The target was the FAD assembly factor SdhE from Gammaproteobacteria: MSELSKLKWRCRRGMKELDIVFFRYLEQAYPSASVEEKALFETILEWQDMEIYGYLLARSTPTDAQVVKFFEKLRSLSV

The starting binder was a nanobody, numbered sequentially along its chain: QVQLQESGGGLVQAGGSLRLSCAASGSIPSGYPRTWYRQAPGKQREWVATMAPRGPTYYASSVEGRFTLSRDNAKNTVYLQMNSLKPEDTAVYYCNLLDSGGSYWGQGTQVTVSS

Here is the predicted structure of the unmutated complex.
């Protein structure tokens, strides 16, 4: 199984709001993301859905600047 | 609370090897990811390598093929094996653990590679 296929599997959270955003990220941003950003994404995928969703909606703010930038990127992606 | 302790730095000749350790203590799950950064004098902190959750490893292009991550889950420790060291690898190496609630940093360990 390719690394992209493994990521697609992990992006299927069962929460529609997250599924849409993660698949959009995989389609629009992931192919050109730096290796460092790809590694960060893998780390974030292990977090709980409610934490991810809170950061995505800016209901809470991460303390790590790379994480802040990552969620800003997620929110900026086109439909 | 999580505390990180780096060790294994030192002085080595170019072409040599060192193994850095990042031991984590406190209440963290086994297999939590760890990231190595480094900072040389007068330069910005640079990402070096990440051990992602559950296996994948990622490396900066400047170290790929020379540096290797491994872990000992029983000791909650991540290792950075640094081979074929170059003078440009001279830096303080920092271990970072990124949790959803925040990040934790070690104190750093000095690596000096003489020509």
């Amino acid at each position: 199984m390719s690394e992209l296929s493994k990521l697609k599997w992990r992006c299927r959270r069962g929460m529609k709001e997250l599924d849409i955003v993660f698949f959009r990220y995989l389609e629009q941003a992931y192919p050109s993301a730096s290796v460092e950003e790809k590694a960060l994404f893998e780390t974030i995928l292990e977090w709980q859905d409610m934490e991810i969703y809170g950061y995505l909606l800016a209901r809470s703010t991460p303390t790590d600047a790379q994480v802040v930038k990552f969620f800003e990127k997620l929110r900026s992606l086109s439909v | 609370q999580v505390q990180l302790q780096e060790s294994g730095g030192g002085l080595v000749q170019a072409g040599g090897s060192l193994r850095l350790s990042c031991a984590a203590s406190g209440s963290i799950p086994s297999g939590y990811p760890r990231t190595w950064y480094r900072q040389a004098p007068g330069k910005q902190r640079e990402w070096v390598a990440t051990m992602a959750p559950r296996g994948p490893t990622y490396y900066a292009s400047s170290v790929e093929g020379r540096f290797t991550l491994s872990r000992d889950n029983a000791k909650n420790t991540v290792y950075l094996q640094m081979n074929s060291l170059k003078p440009e690898d001279t830096a303080v190496y920092y271990c970072n653990l990124l949790d959803s609630g925040g990040s934790y940093w070690g104190q750093g360990t000095q690596v000096t590679v003489s020509s």

All structures and binding outcomes here were predicted by computer, and none was measured.

The binder's CDR2 lay along a target helix. Thr50 touched target Ala39, Ala52 met Glu42, and Pro53 rested on Thr43 and Glu46. Arg54 formed a salt bridge with target Glu46, while Tyr58 covered Val35 and Ala39 and hydrogen-bonded to Glu42.

In CDR3, Leu98 sat against target Trp47, Asp64 and Val67. Ser100 touched target Trp47 and hydrogen-bonded to Glu51 and, through backbone, to Tyr55. In the framework, Tyr37 hydrogen-bonded to target Gln66, and the binder's own Trp47 lay on Val35 and Glu36.

## Variant 1

Tyrosine 58 went to tryptophan and leucine 98 to tyrosine, enlarging the side chains over target Ala39 and Val67, respectively. With these in place, predicted binding fell sharply. No reliable pose emerged, perhaps because the larger rings crowded the interface.

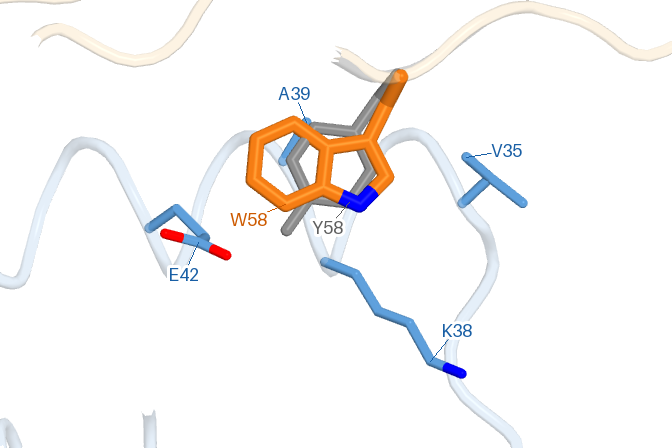
Tyrosine 58 to tryptophan, overlaid on the earlier pose near target Val35, Ala39 and Glu42, with the old side chain gray, the new orange and target residues blue. Each close-up shows one of several predicted models, with close polar atoms joined by dashes; the description keeps to bonds found in a majority of the models.

## Variant 2

Alanine 52 went to serine, proline 56 to arginine and glycine 101 to threonine. The first two had contacted target Glu42, the proline only faintly, and the glycine had grazed Tyr55 and Thr63. The changes rendered the binder neither more nor less potent in prediction.

Ser52 hydrogen-bonded to target Glu42, Arg56 formed salt bridges with Glu3 and Glu42, and Thr101 made a backbone hydrogen bond to Thr63. These additions did not explain the level result.

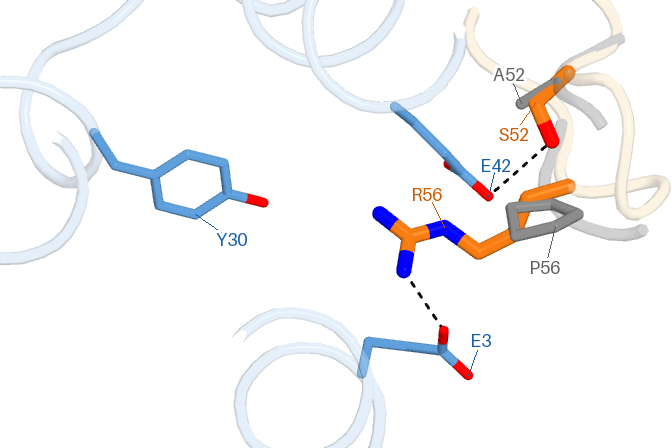
Proline 56 to arginine and alanine 52 to serine, near target Glu3 and Glu42.

## Variant 3

Arginine 54, paired with target Glu46, went to lysine. Leucine 98 to tyrosine and aspartate 99 to serine altered two neighbours of target Trp47. The modelled interface was plausibly far less stable, and its geometry uncertain. Tyr98, shared with variant 1, was a possible cause.

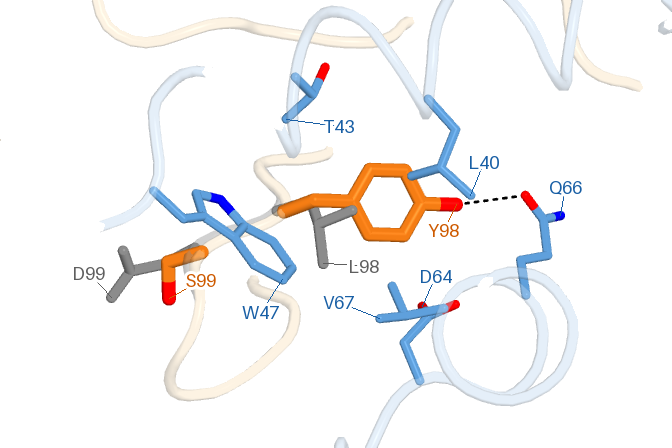
Leucine 98 to tyrosine and aspartate 99 to serine, near target Trp47, Asp64 and Val67.

## Variant 4

Threonine 50 went to isoleucine, proline 56 to tyrosine and serine 100 to isoleucine, beside target Ala39, Glu42 and Glu51, respectively. Interaction was predicted to be strongly disfavoured. The binder found no dependable placement, and the loss of Ser100's hydroxyl may have contributed.

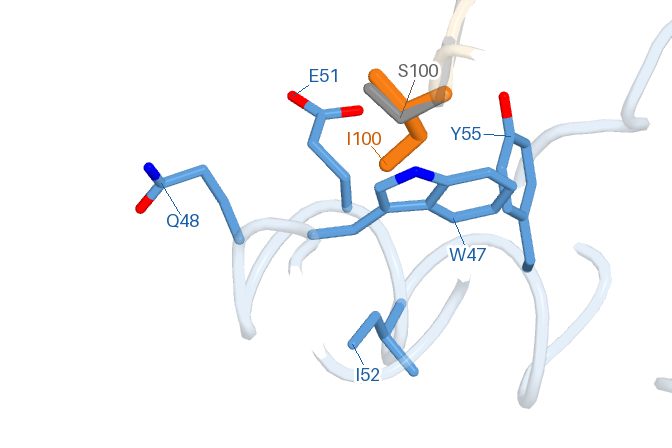
Serine 100 to isoleucine, near target Trp47, Glu51 and Tyr55.

## Variant 5

Tyrosine 58, bonded to target Glu42, went to aspartate, and leucine 98, on target Trp47, to methionine. Glycine 102, skimming target Thr63, went to tryptophan. The computed outcome was a steep decline. The pose was unresolved, though Asp58 could have repelled target Glu42.

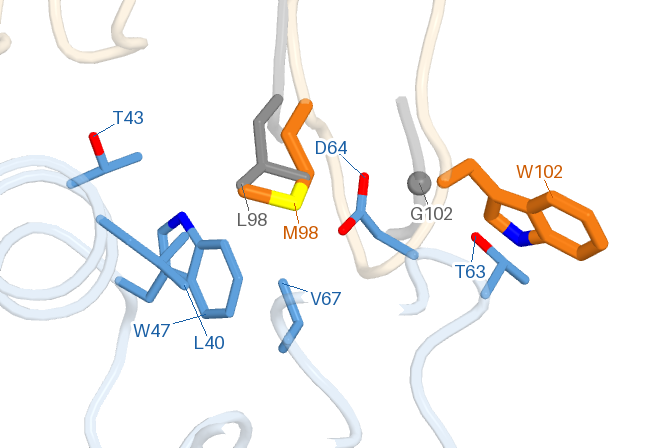
Leucine 98 to methionine and glycine 102 to tryptophan, overlaid on the earlier pose near target Trp47, Thr63 and Val67.

## Variant 6

Tyrosine 58 to lysine, leucine 98 to serine and aspartate 99 to glutamate replaced residues facing target Ala39, Val67 and Trp47, respectively. Swapped into the running best, they greatly impaired predicted binding. No trustworthy complex formed, plausibly because hydrophobic contact was removed from both loops.

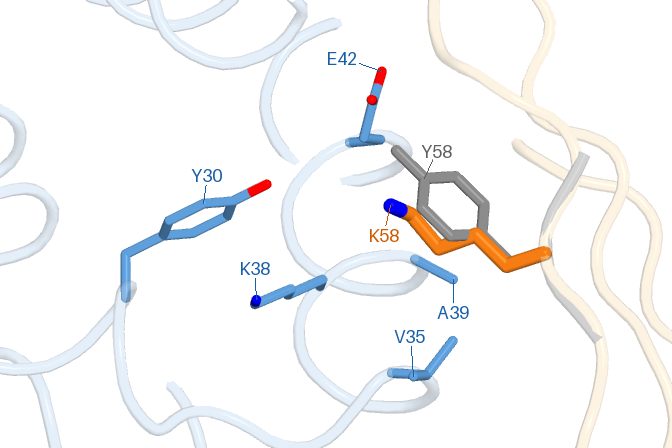
Tyrosine 58 to lysine, overlaid on the earlier pose near target Val35, Lys38, Ala39 and Glu42.

## Variant 7

Alanine 52, proline 53 and serine 100 each went to lysine, opposite target Glu42, Glu46 and Glu51, respectively. With these in place, expected binding dropped steeply. The model could not settle the complex, suggesting that complementary charge did not offset the extra length.

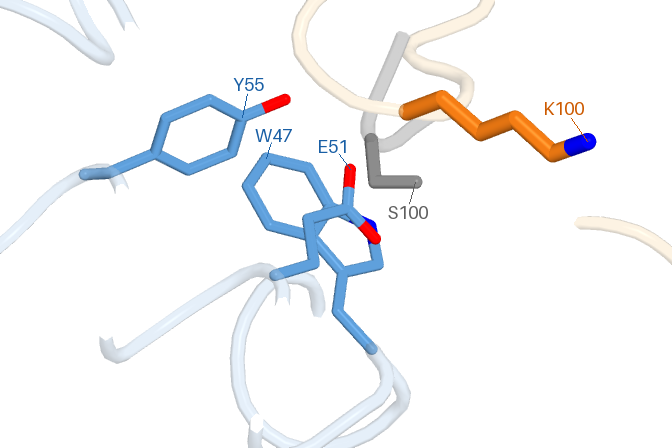
Serine 100 to lysine, near target Trp47, Glu51 and Tyr55.

## Variant 8

Alanine 52 to serine and proline 56 to arginine, both beside target Glu42, were tried as a pair. They rendered the binder more potent in prediction, and this became the running best.

Ser52 hydrogen-bonded to target Glu42, Arg56 formed a salt bridge with Glu3, and Tyr58 gained contact with Lys38. A small hydrogen-bond donor and a long cation probably suited this acidic patch, although their effects were not separated.

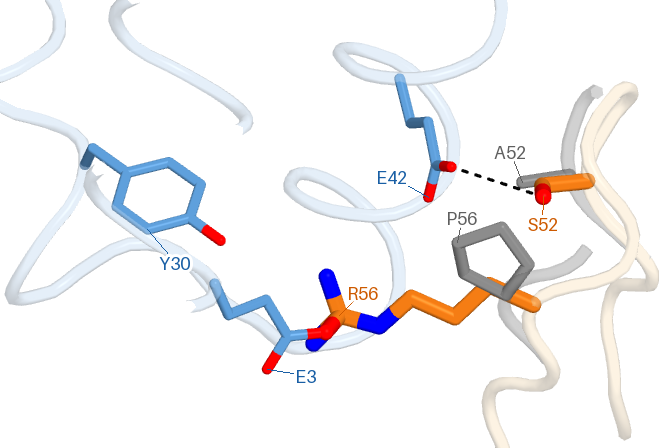
Proline 56 to arginine and alanine 52 to serine, with target Glu3, Tyr30 and Glu42.

## Variant 9

Tyrosine 58, on the target helix, went to threonine, and leucine 98, on target Trp47, to phenylalanine. Serine 103, hydrogen-bonded to target Asp64, went to aspartate. The predicted interface was plausibly much less stable. No clear pose remained, and repulsion between Asp103 and target Asp64 was one possible reason.

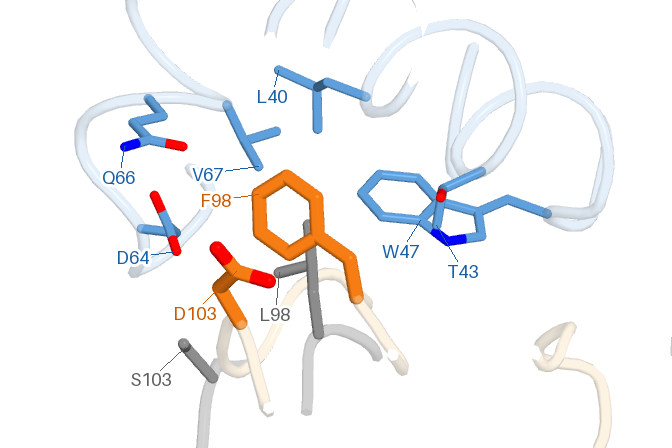
Leucine 98 to phenylalanine and serine 103 to aspartate, near target Trp47, Asp64 and Val67.

## Variant 10

Proline 53, on target Thr43 and Glu46, went to serine. Glycine 101 to threonine and glycine 102 to asparagine replaced residues brushing target Thr63. Interaction was predicted to be strongly favoured, and all three changes joined the running best.

Ser53 hydrogen-bonded to target Glu46 and Thr101 made a backbone hydrogen bond to Thr63, while Asn102 stayed peripheral. In CDR1, Tyr32 gained a hydrogen bond to target Trp47 and Pro33 reached Glu46, although Arg54 lost its salt bridge. Closer seating of CDR1 may have helped. Thr101 had brought no benefit in variant 2, but no single change could be credited here.

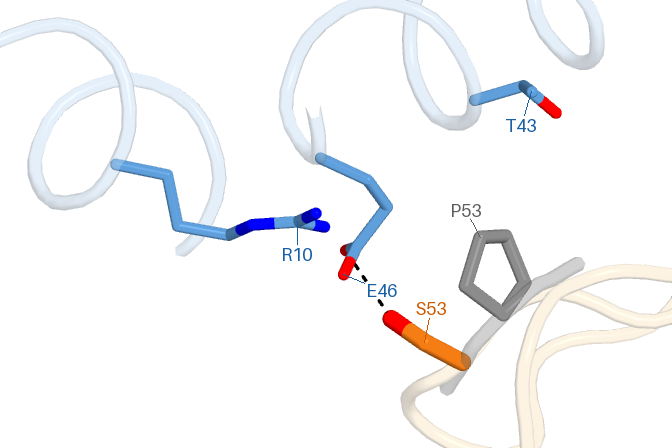
Proline 53 to serine, near target Arg10, Thr43 and Glu46.

## Variant 11

Tyrosine 58, spanning target Val35 to Glu42, went to isoleucine, and tyrosine 59, at the edge of Val35, to tryptophan. The predicted outcome was a decline. Trp59 stayed marginal. Ile58 kept target Val35 and Ala39 but lost Lys38 and Glu42, and Ser52 also released Glu42. Hydrophobic contact alone apparently could not replace tyrosine's reach and hydroxyl.

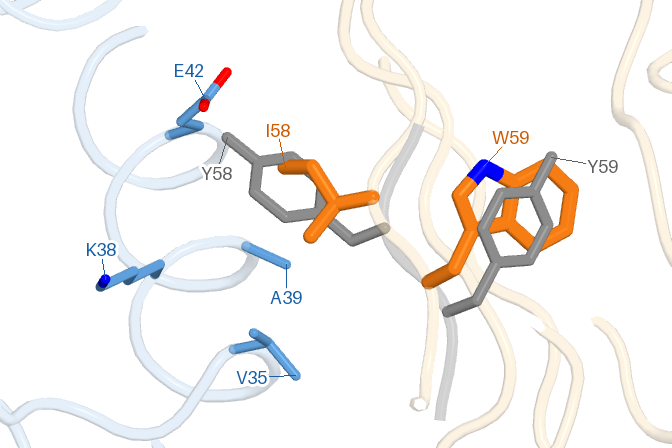
Tyrosine 58 to isoleucine and tyrosine 59 to tryptophan, near target Val35, Lys38, Ala39 and Glu42.

## Variant 12

Tyrosine 32 went to methionine, leucine 98 to proline and aspartate 99 to threonine. All had touched target Trp47, the aspartate only lightly. Swapped into the running best, they severely impaired modelled binding. Met32 held no steady contact, Pro98 touched only target Thr43, and Pro33 disengaged. Both loops probably lost their hold around target Trp47.

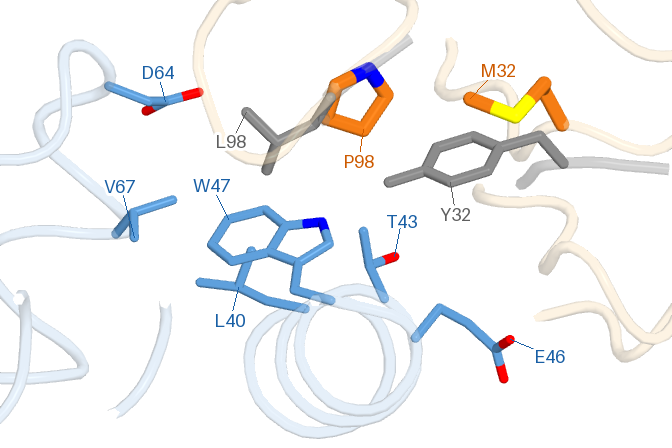
Leucine 98 to proline and tyrosine 32 to methionine, near target Thr43, Glu46, Trp47 and Val67.

## Variant 13

Threonine 50 went to valine, serine 53 to aspartate and arginine 56 to threonine, at contacts with target Ala39, Glu46 and Glu3, respectively. With these in place, computed binding fell heavily. Asp53 sat close to target Glu42 and Glu46, Thr56 lacked the salt bridge, and Val50 only grazed Ala39. The shift toward negative charge likely clashed with this acidic surface.

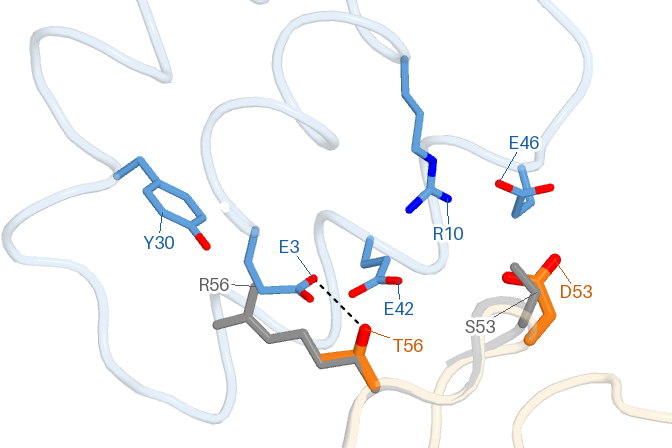
Serine 53 to aspartate and arginine 56 to threonine, near target Glu3, Glu42 and Glu46.

## Variant 14

Leucine 98, against target Trp47, Asp64 and Val67, went to phenylalanine, and the peripheral aspartate 99 to glutamate. This rendered the binder far less potent in prediction. Phe98 touched target Leu40 and Asp64 and made a backbone hydrogen bond to Trp47, but no longer nestled against Trp47 or Val67. Thr101 lost its bond to target Thr63, suggesting that the ring displaced CDR3.

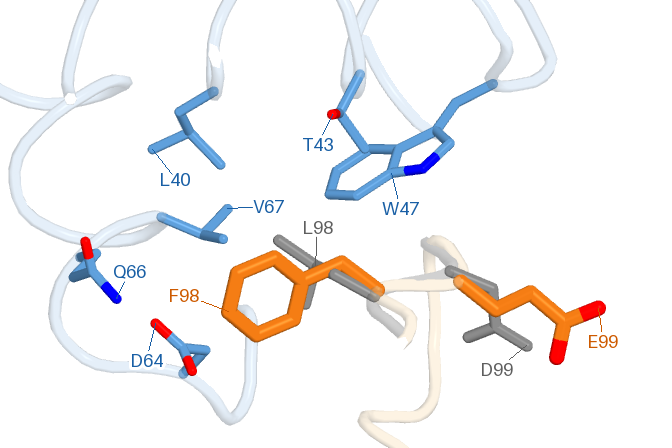
Leucine 98 to phenylalanine and aspartate 99 to glutamate, near target Leu40, Trp47, Asp64 and Val67.

## Variant 15

Arginine 56, paired with target Glu3, went to methionine, and serine 100, bonded to target Glu51, to lysine. The modelled interface was plausibly much less stable. Met56 hardly reached the target, and Lys100 lost the hydrogen bond to target Glu51 without forming a salt bridge. Either loss could have mattered.

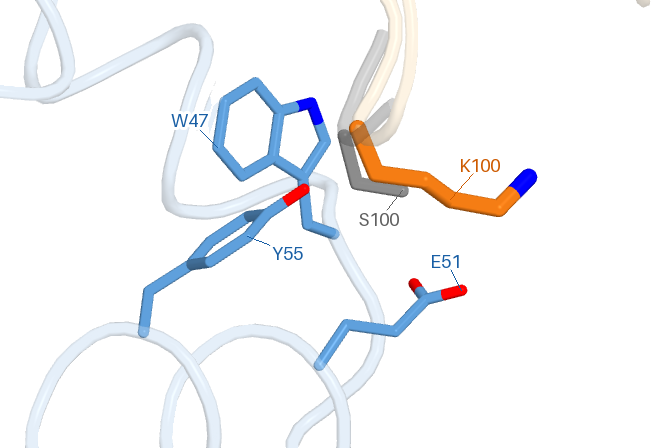
Serine 100 to lysine, with target Trp47, Glu51 and Tyr55.

## Variant 16

Tyrosine 32, on target Glu46 and Trp47, went to glutamine, and threonine 101, bonded to target Thr63, to arginine. Interaction was predicted to be disfavoured. Arg101 kept the backbone bond and added a salt bridge to target Glu51. However, Gln32 and Pro33 disengaged and Ser53 lost its hydrogen bond, which probably outweighed that gain.

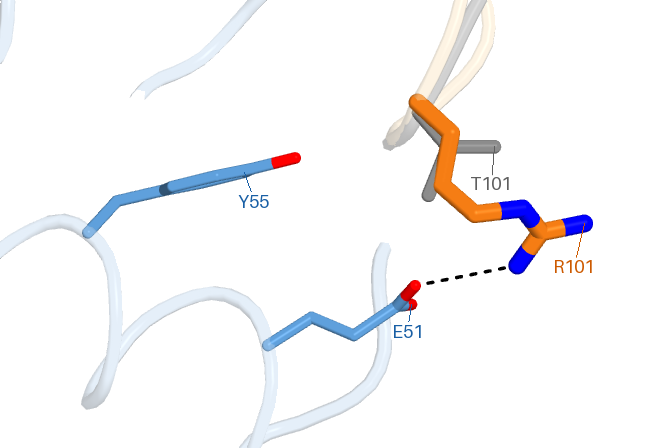
Threonine 101 to arginine, near target Glu51 and Tyr55.

## Variant 17

Proline 33, on target Thr43 and Glu46, went to arginine, and aspartate 99, grazing target Trp47, to serine. The expected outcome was a decline. Arg33 lay on target Leu40 and Thr43, while Tyr32 and Ser53 lost their hydrogen bonds. Proline may have held CDR1 in a shape that supported both.

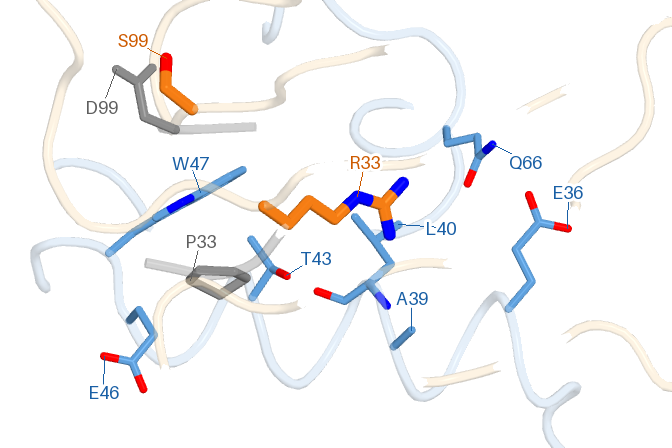
Proline 33 to arginine and aspartate 99 to serine, near target Leu40, Thr43, Glu46 and Trp47.

## What the predictions favor

Variant 10 was the overall best, with a confidently modelled interface and far better predicted binding than the start. It carried Ser52, Ser53, Arg56, Thr101 and Asn102: QVQLQESGGGLVQAGGSLRLSCAASGSIPSGYPRTWYRQAPGKQREWVATMSSRGRTYYASSVEGRFTLSRDNAKNTVYLQMNSLKPEDTAVYYCNLLDSTNSYWGQGTQVTVSS

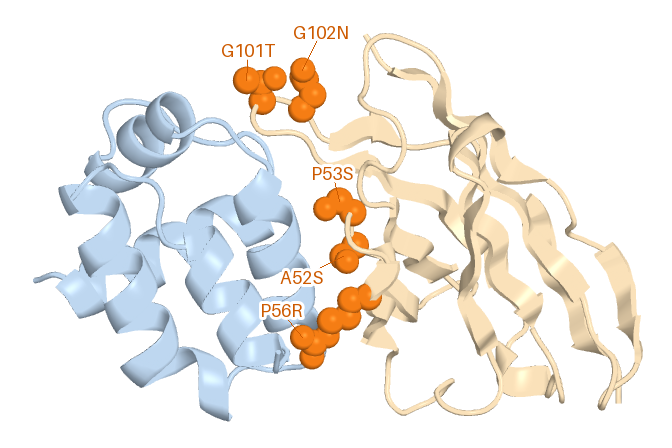
The final complex, with the target pale blue, the binder pale orange and side chains differing from the start as orange spheres.

Changes always came in groups, so preferences at single positions remained inferences. On the target's acidic face, the predictions favored small hydroxyl side chains at binder positions 52, 53 and 100, facing Glu42, Glu46 and Glu51, and arginine at 56 to reach Glu3. Ser103 similarly served target Asp64.

They also favored keeping Tyr58 along the target helix, Leu98 against target Trp47 and Val67, and Tyr32 with Pro33 around target Glu46. Every variant replacing one of these fared worse. The framework contacts of Tyr37 and the binder's Trp47 persisted but were never tested.

The predictions argued against acidic side chains facing target carboxylates, aromatic rings at 98, and lysines in place of the small residues at 52, 53 and 100.